# Nanobody replacements against a Nudix hydrolase domain

The target is a Nudix hydrolase domain-containing protein from Candidatus Magasanikbacteria.

Target sequence: MTEKDLPKLKYDAGAIVINKKTRAIALIKMHHNVWGFPKGGIKENESTLNAAKREVYEETGIKEVEVIAELPPYQRPNSYKLDERLNINMYIFETDEDDLKPVGYDIAEVKWVAIEDVPATLTMTEDIDFFMEVRHKII

Starting nanobody, numbered sequentially along the chain: QVQLVESGGGLVQPGGRLRLSCAASGFPGKISLMQWYRQSPGTERELVAAILLKVGRPDYGDSVKGRFTISRDNAKTTVYLEMNSLKPEDTATYYCSAMRSSVDYWGRGTQVTVSS

The two are predicted to dock like this:
Amino acid sequence: MTEKDLPKLKYDAGAIVINKKTRAIALIKMHHNVWGFPKGGIKENESTLNAAKREVYEETGIKEVEVIAELPPYQRPNSYKLDERLNINMYIFETDEDDLKPVGYDIAEVKWVAIEDVPATLTMTEDIDFFMEVRHKII
Amino acid sequence: QVQLVESGGGLVQPGGRLRLSCAASGFPGKISLMQWYRQSPGTERELVAAILLKVGRPDYGDSVKGRFTISRDNAKTTVYLEMNSLKPEDTATYYCSAMRSSVDYWGRGTQVTVSS
């Protein structure tokens, strides 16, 4: 198997966003009925941290975050383009903000989800596996 | 152990049809995406079809759209490729693929030959 035979790799950044008061996690629903973490493509000359903050703002409306941790990256299929693979750089953010108001038009829904309900809410198996791997760092 | 087992390949005349199966077993958890690739001698592997298992959303390569249909049976963790209106250029080894924990898994392939 050569590199030319593998799916095209796209680099994303995002976060597990924790409500400081409730400890609920912000999840987003895309228009193709896939629930996931807020994330998206890293722009040219943009750090992974800045990309994660920007995507969180764009997809949830949460602007002010405390950076708690940088997590190991993980991969999964791009749910929009099934011939692509995402490499997702993730952070843990905490916020005092409660209001979820996506700025863009590419998000169908955004909500706070209790930690125990996150695995059942996430659509992609790789997102679930990643969450279960790192959930001990969320407390 | 993790396995992807393809079946259903064979020799068929132009305009004919075949149904490929790929059964997944031994994975430590659920699989999000299963795919069919094909490769002819002297060419690079080409995506044929893919399906998101949980939601049932398919995707197809341009050269097979409208002729091939991918489907799933989640109870068996199996995907199918219905190939209709087969052409000589569809001749290839067809590979099933899945991803788990950032590792790509491949079946051994099944040969499809379309010729008079």

All structures and outcomes here are computed predictions, not laboratory measurements.

## Serine 32 to asparagine, lysine 54 to histidine, arginine 57 to serine

Q: Are these binder replacements expected to enhance or reduce affinity?

A: They are expected to reduce it, so the starting design remains the parent sequence. In the parent, Ser32 in CDR1 hydrogen-bonds to target Thr125 and Glu126, while Lys54 and Arg57 in CDR2 bond to the target backbone at Leu122 and Ser79. The candidate has no reliable pose, and the three effects cannot be separated.

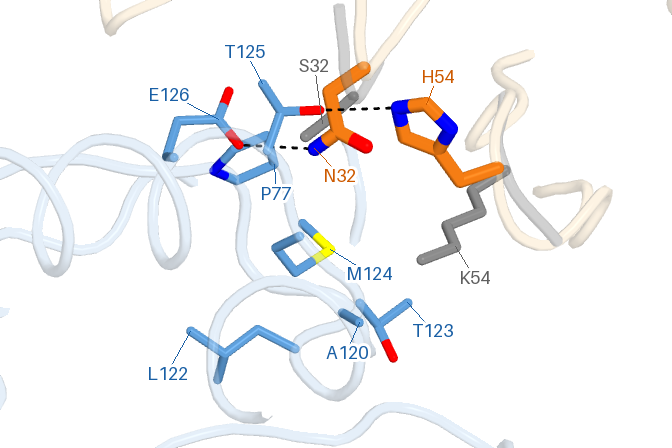
Serine 32 to asparagine and lysine 54 to histidine near target Leu122, Thr125 and Glu126, with old side chains gray, new ones orange and target residues blue. These views use one predicted model apiece and draw its polar contacts as dashes; only those that persist from model to model count as bonds in the text.

## Aspartate 59 to isoleucine

Q: Is this replacement likely to strengthen binding?

A: No, it probably weakens it. Asp59 in CDR2 rests against target Leu82. Isoleucine might seem a natural partner for leucine, but the model cannot place this candidate confidently, leaving the loss unexplained.

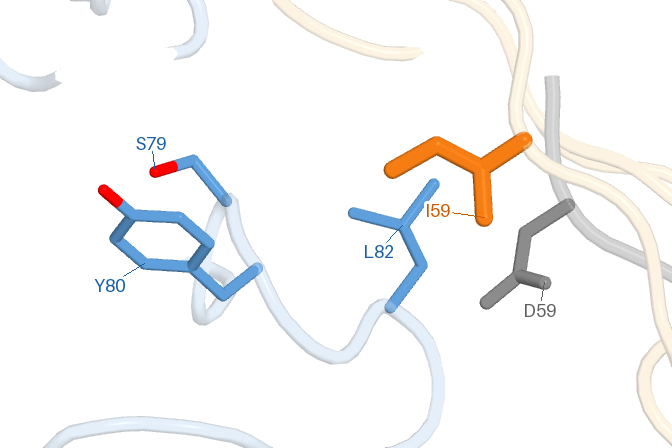
Aspartate 59 to isoleucine beside target Ser79, Tyr80 and Leu82.

## Leucine 52 to alanine, arginine 57 to glutamine, aspartate 104 to methionine

Q: Are these replacements tolerated without loss of predicted affinity?

A: No, predicted affinity falls. Leu52 in CDR2 lies against target Ser79, Leu82 and Met124, Arg57 bonds to the target backbone, and Asp104 in CDR3 forms a salt bridge with target Arg85. Losing hydrophobic bulk or charge could each matter, but no dependable pose emerges.

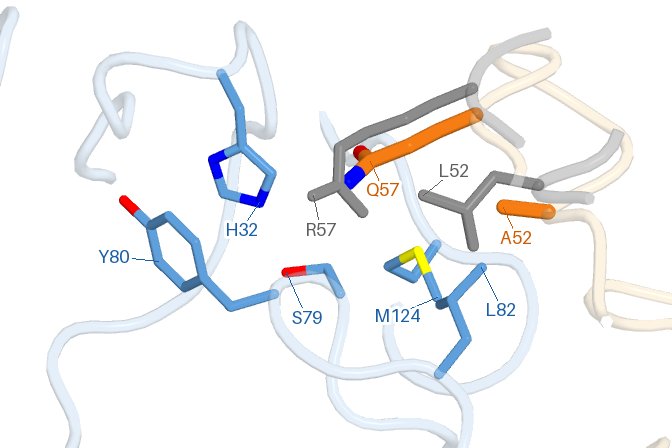
Arginine 57 to glutamine and leucine 52 to alanine near target Ser79, Leu82 and Met124.

## Valine 55 to isoleucine

Q: Is this replacement expected to enhance or reduce affinity?

A: It is expected to do neither, and the parent sequence stays. Val55 in CDR2 grazes target Asn33 and Thr123, and isoleucine only brushes His32, Val34 and Thr123. The extra carbon apparently finds little to fill.

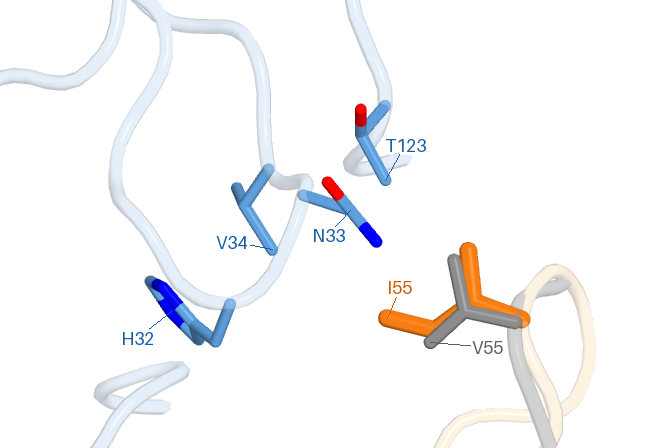
Valine 55 to isoleucine near target His32, Asn33, Val34 and Thr123.

## Methionine 99 to phenylalanine

Q: Is this replacement likely to strengthen binding?

A: Yes, likely, and the candidate becomes the parent sequence. Met99 in CDR3 lies on target Arg76, Pro77 and Arg85. Phenylalanine keeps these contacts and also reaches Gln75 and Glu126. A flat, rigid ring plausibly suits a surface made of proline and the long stems of polar side chains.

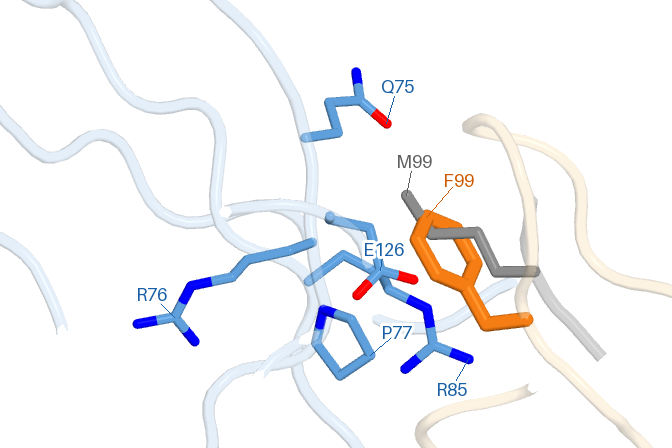
Methionine 99 to phenylalanine among target Gln75, Arg76, Pro77, Arg85 and Glu126.

## Serine 32 to valine, arginine 57 to tyrosine, aspartate 59 to proline

Q: Does predicted affinity survive these replacements?

A: No, it drops sharply. In the parent, Ser32 bonds to target Glu126, Arg57 touches target His32 and bonds to the backbone of Ser79 and Tyr80, and Asp59 meets target Leu82. The candidate's pose is too uncertain to show which replacement hurts.

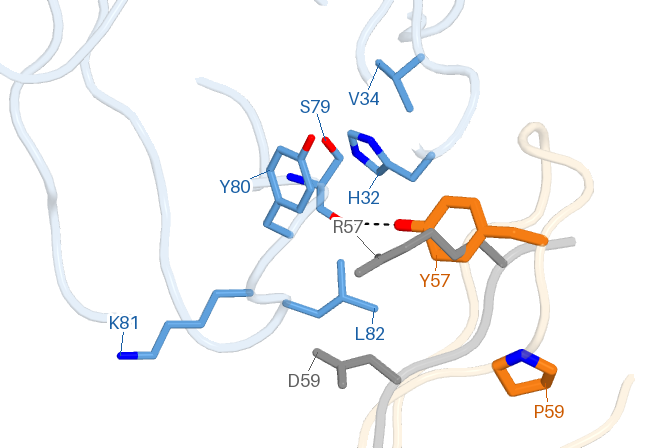
Arginine 57 to tyrosine and aspartate 59 to proline near target His32, Tyr80 and Leu82.

## Proline 28 to threonine, proline 58 to threonine, serine 102 to glycine

Q: Are these replacements expected to enhance or reduce affinity?

A: They are expected to enhance it, and all three carry forward. Position 28 in CDR1 stays clear of the target, Thr58 in CDR2 now skims target Leu82, and position 102 in CDR3 still grazes target Gln75. Elsewhere, Arg57 gains a bond to the target His32 backbone, while Lys54 loses its backbone partner and binder Arg100 its salt bridge to target Asp129. These contacts do not explain the gain, though altered loop flexibility might.

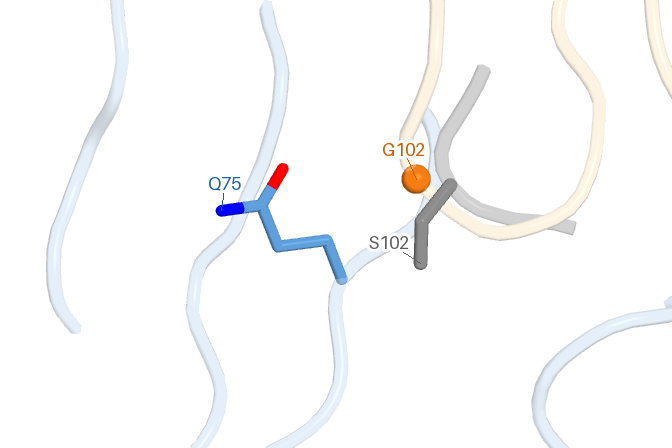
Serine 102 to glycine beside target Gln75.

## Lysine 54 to proline

Q: Is this replacement likely to strengthen binding?

A: Yes, likely, and it joins the parent sequence. Lys54 leans on target Ile128, whereas proline sits on Thr123. Some neighboring contacts lapse, but binder Ser32 and the Lys30 backbone gain hydrogen bonds to target Thr125, and Leu52 meets target Ser79. Proline may stiffen CDR2 in a shape that seats both loops better.

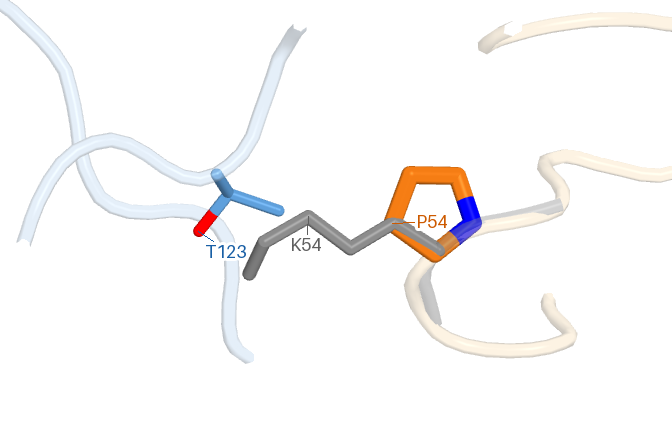
Lysine 54 to proline beside target Thr123, with the old binder laid onto the new pose.

## Isoleucine 51 to valine, phenylalanine 99 to tryptophan, arginine 100 to threonine

Q: Are these replacements tolerated without loss of predicted affinity?

A: No, predicted affinity declines. Position 51 in CDR2 hardly meets target Leu82 either way, and tryptophan covers the same residues as Phe99. Arg100 in CDR3 again pairs with target Asp129 in the parent, but threonine makes no lasting contact. That missing salt bridge is a plausible cause, though not an isolated one.

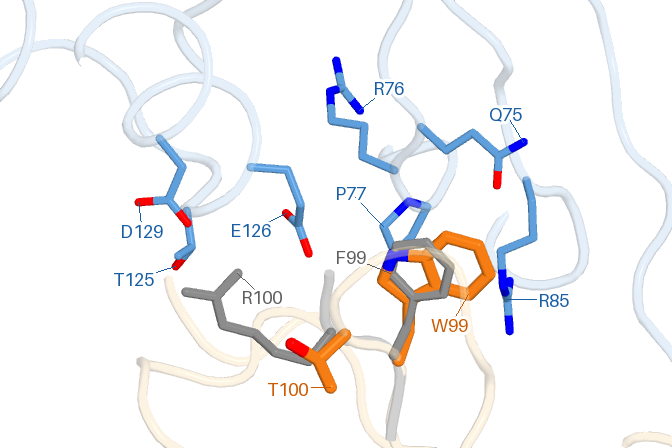
Phenylalanine 99 to tryptophan and arginine 100 to threonine near target Pro77, Arg85 and Asp129.

## Serine 32 to glutamine

Q: Is this replacement expected to enhance or reduce affinity?

A: It is expected to reduce it greatly. Ser32 touches target Met124 and bonds to Glu126 and the Thr125 backbone. Glutamine still meets Met124 and bonds to Thr125, but gives up both original hydrogen bonds. The site may be too tight for a long side chain.

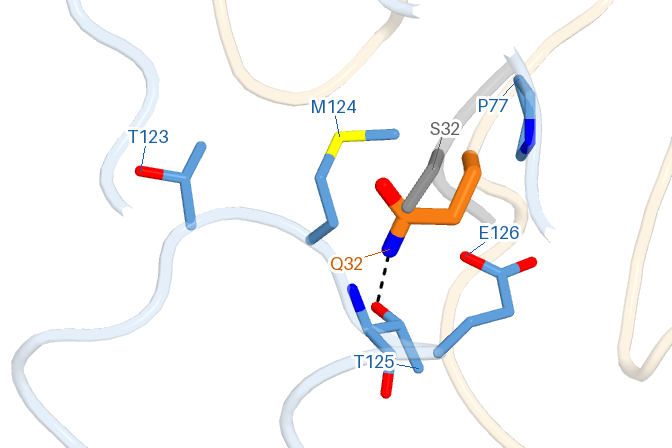
Serine 32 to glutamine against target Met124, Thr125 and Glu126.

## Leucine 52 to methionine, phenylalanine 99 to methionine, arginine 100 to serine

Q: Are these replacements likely to strengthen binding?

A: No, they probably weaken it severely. On the target, Met52 loses Ser79, Met99 loses Gln75 and Glu126, and Ser100 cannot pair with Asp129. CDR1 also loses hydrogen bonds to target Thr125. Undoing the earlier gain at position 99 probably contributes, but the shares are unknown.

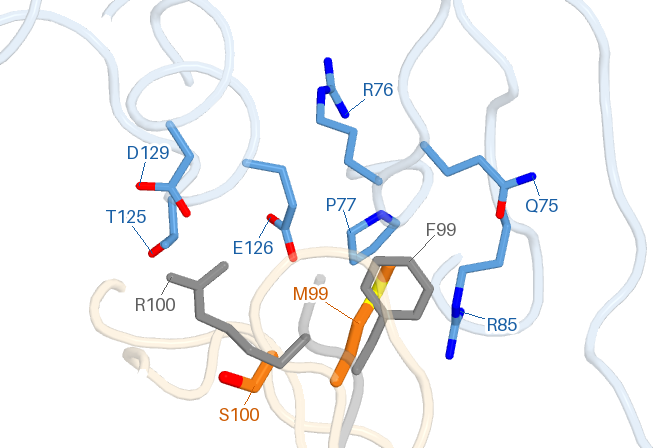
Phenylalanine 99 to methionine and arginine 100 to serine near target Gln75, Glu126 and Asp129.

## Serine 32 to valine, arginine 57 to tyrosine

Q: Are these replacements tolerated without loss of predicted affinity?

A: Yes, predicted affinity even improves, and both enter the parent sequence. Compact Val32 trades serine's hydrogen bonds for packing against target Pro77, Met124 and Thr125. Tyr57 gives up the bond to target Ser79, keeps the His32 contact and Tyr80 backbone bond, and lays its ring against Tyr80 and Leu82. Arg100 also gains a salt bridge to target Glu126.

Closer nonpolar packing may explain the gain, but neither replacement is tested alone. The pair's earlier poor showing casts suspicion on Pro59, although the parent has also changed since then.

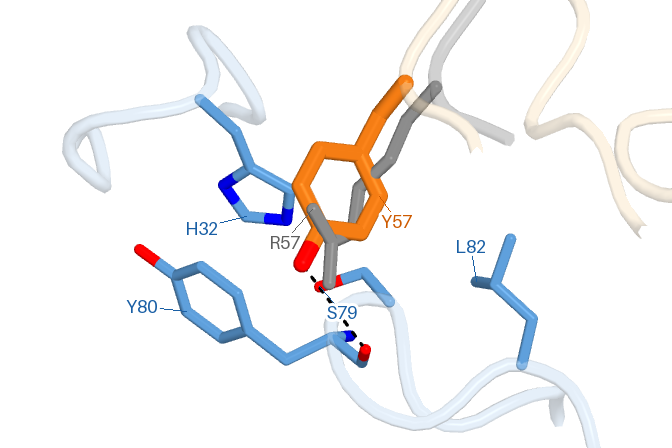
Arginine 57 to tyrosine among target His32, Ser79, Tyr80 and Leu82.

## Aspartate 104 to glutamate

Q: Is this replacement expected to enhance or reduce affinity?

A: It is expected to reduce it. Glutamate keeps the salt bridge to target Arg85 but loses aspartate's contact with Pro7. Side-chain length seems to matter here as well as charge.

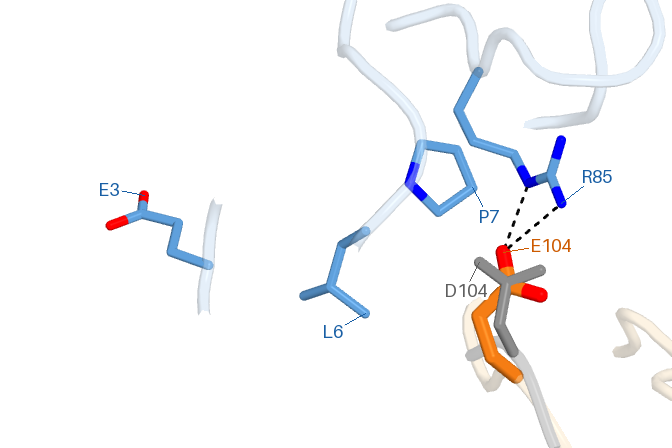
Aspartate 104 to glutamate near target Pro7 and Arg85.

## Phenylalanine 99 to glutamine, aspartate 104 to threonine

Q: Are these replacements likely to strengthen binding?

A: No, they probably weaken it a great deal. Glutamine only skims target Pro77 and Arg85, where the ring covers a broad patch, and Thr104 makes no persistent contact. Binder Gln35 also loses its hydrogen bond to Arg85. New hydrogen bonds elsewhere apparently cannot compensate.

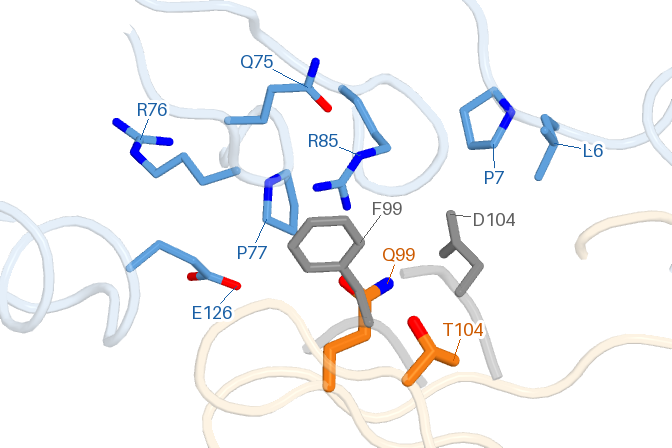
Phenylalanine 99 to glutamine and aspartate 104 to threonine near target Pro7, Pro77 and Arg85.

## Arginine 100 to glutamate

Q: Does predicted affinity survive this replacement?

A: No, it falls steeply. Arg100 forms salt bridges with both Glu126 and Asp129 on a target helix, while glutamate holds neither. This acidic patch probably repels it, and the earlier threonine and serine candidates also fit a need for positive charge.

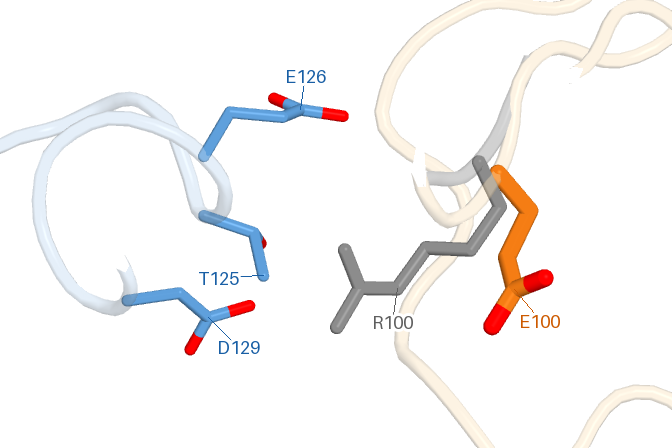
Arginine 100 to glutamate facing target Glu126 and Asp129.

## Aspartate 104 to threonine

Q: Is this replacement alone expected to enhance or reduce affinity?

A: It is expected to reduce it greatly. Threonine hydrogen-bonds to target Arg85 but loses the salt bridge and the Pro7 contact. The links from Gln35 to target Arg85 and from Arg100 to target Glu126 also disappear. A neutral hydroxyl seems a poor substitute for the charge, and this replacement could account for much of the loss seen alongside Gln99.

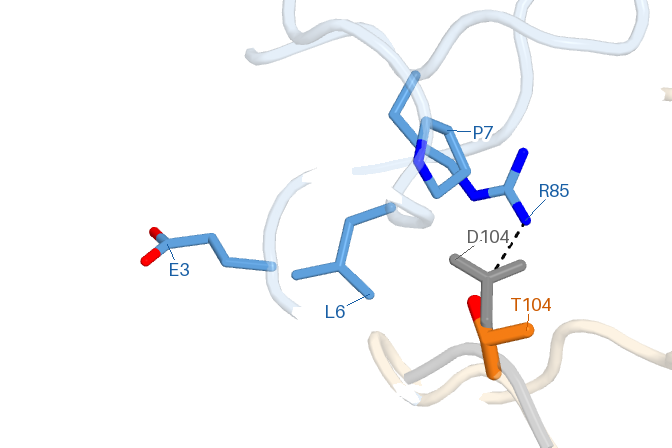
Aspartate 104 to threonine near target Pro7 and Arg85.

## What this target wants from a binder

The best design carries Thr28, Val32, Pro54, Tyr57, Thr58, Phe99 and Gly102. It has a confidently modelled interface and is predicted to bind far better than the starting nanobody.

Final sequence: QVQLVESGGGLVQPGGRLRLSCAASGFTGKIVLMQWYRQSPGTERELVAAILLPVGYTDYGDSVKGRFTISRDNAKTTVYLEMNSLKPEDTATYYCSAFRSGVDYWGRGTQVTVSS

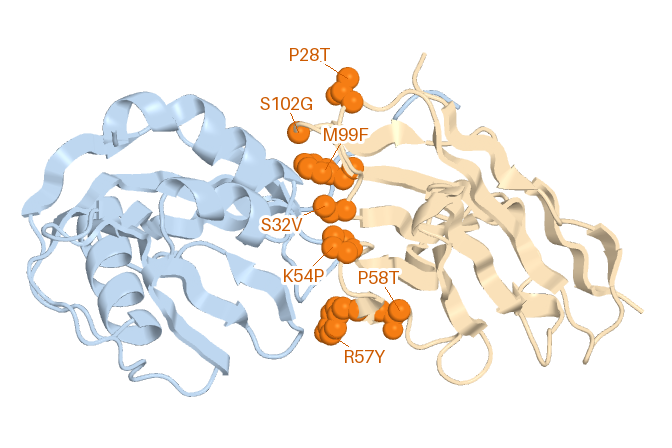
The whole final complex, with the target pale blue, the binder pale orange and side chains that differ from the start as orange spheres.

The predictions favor a CDR3 with phenylalanine at 99 over target Pro77 and its neighbors, arginine at 100 facing target Glu126 and Asp129, and aspartate at 104 paired with target Arg85. Around target Leu82, the favored design packs Leu33, Ala50, Leu52 and Tyr57. The predictions also favor proline at 54 against target Thr123 and, together with Tyr57, a compact valine at 32 near target Met124.

They argue against glutamine at 32, isoleucine and possibly proline at 59, giving up the ring at 99, removing or reversing the charge at 100, and lengthening or neutralizing the acid at 104.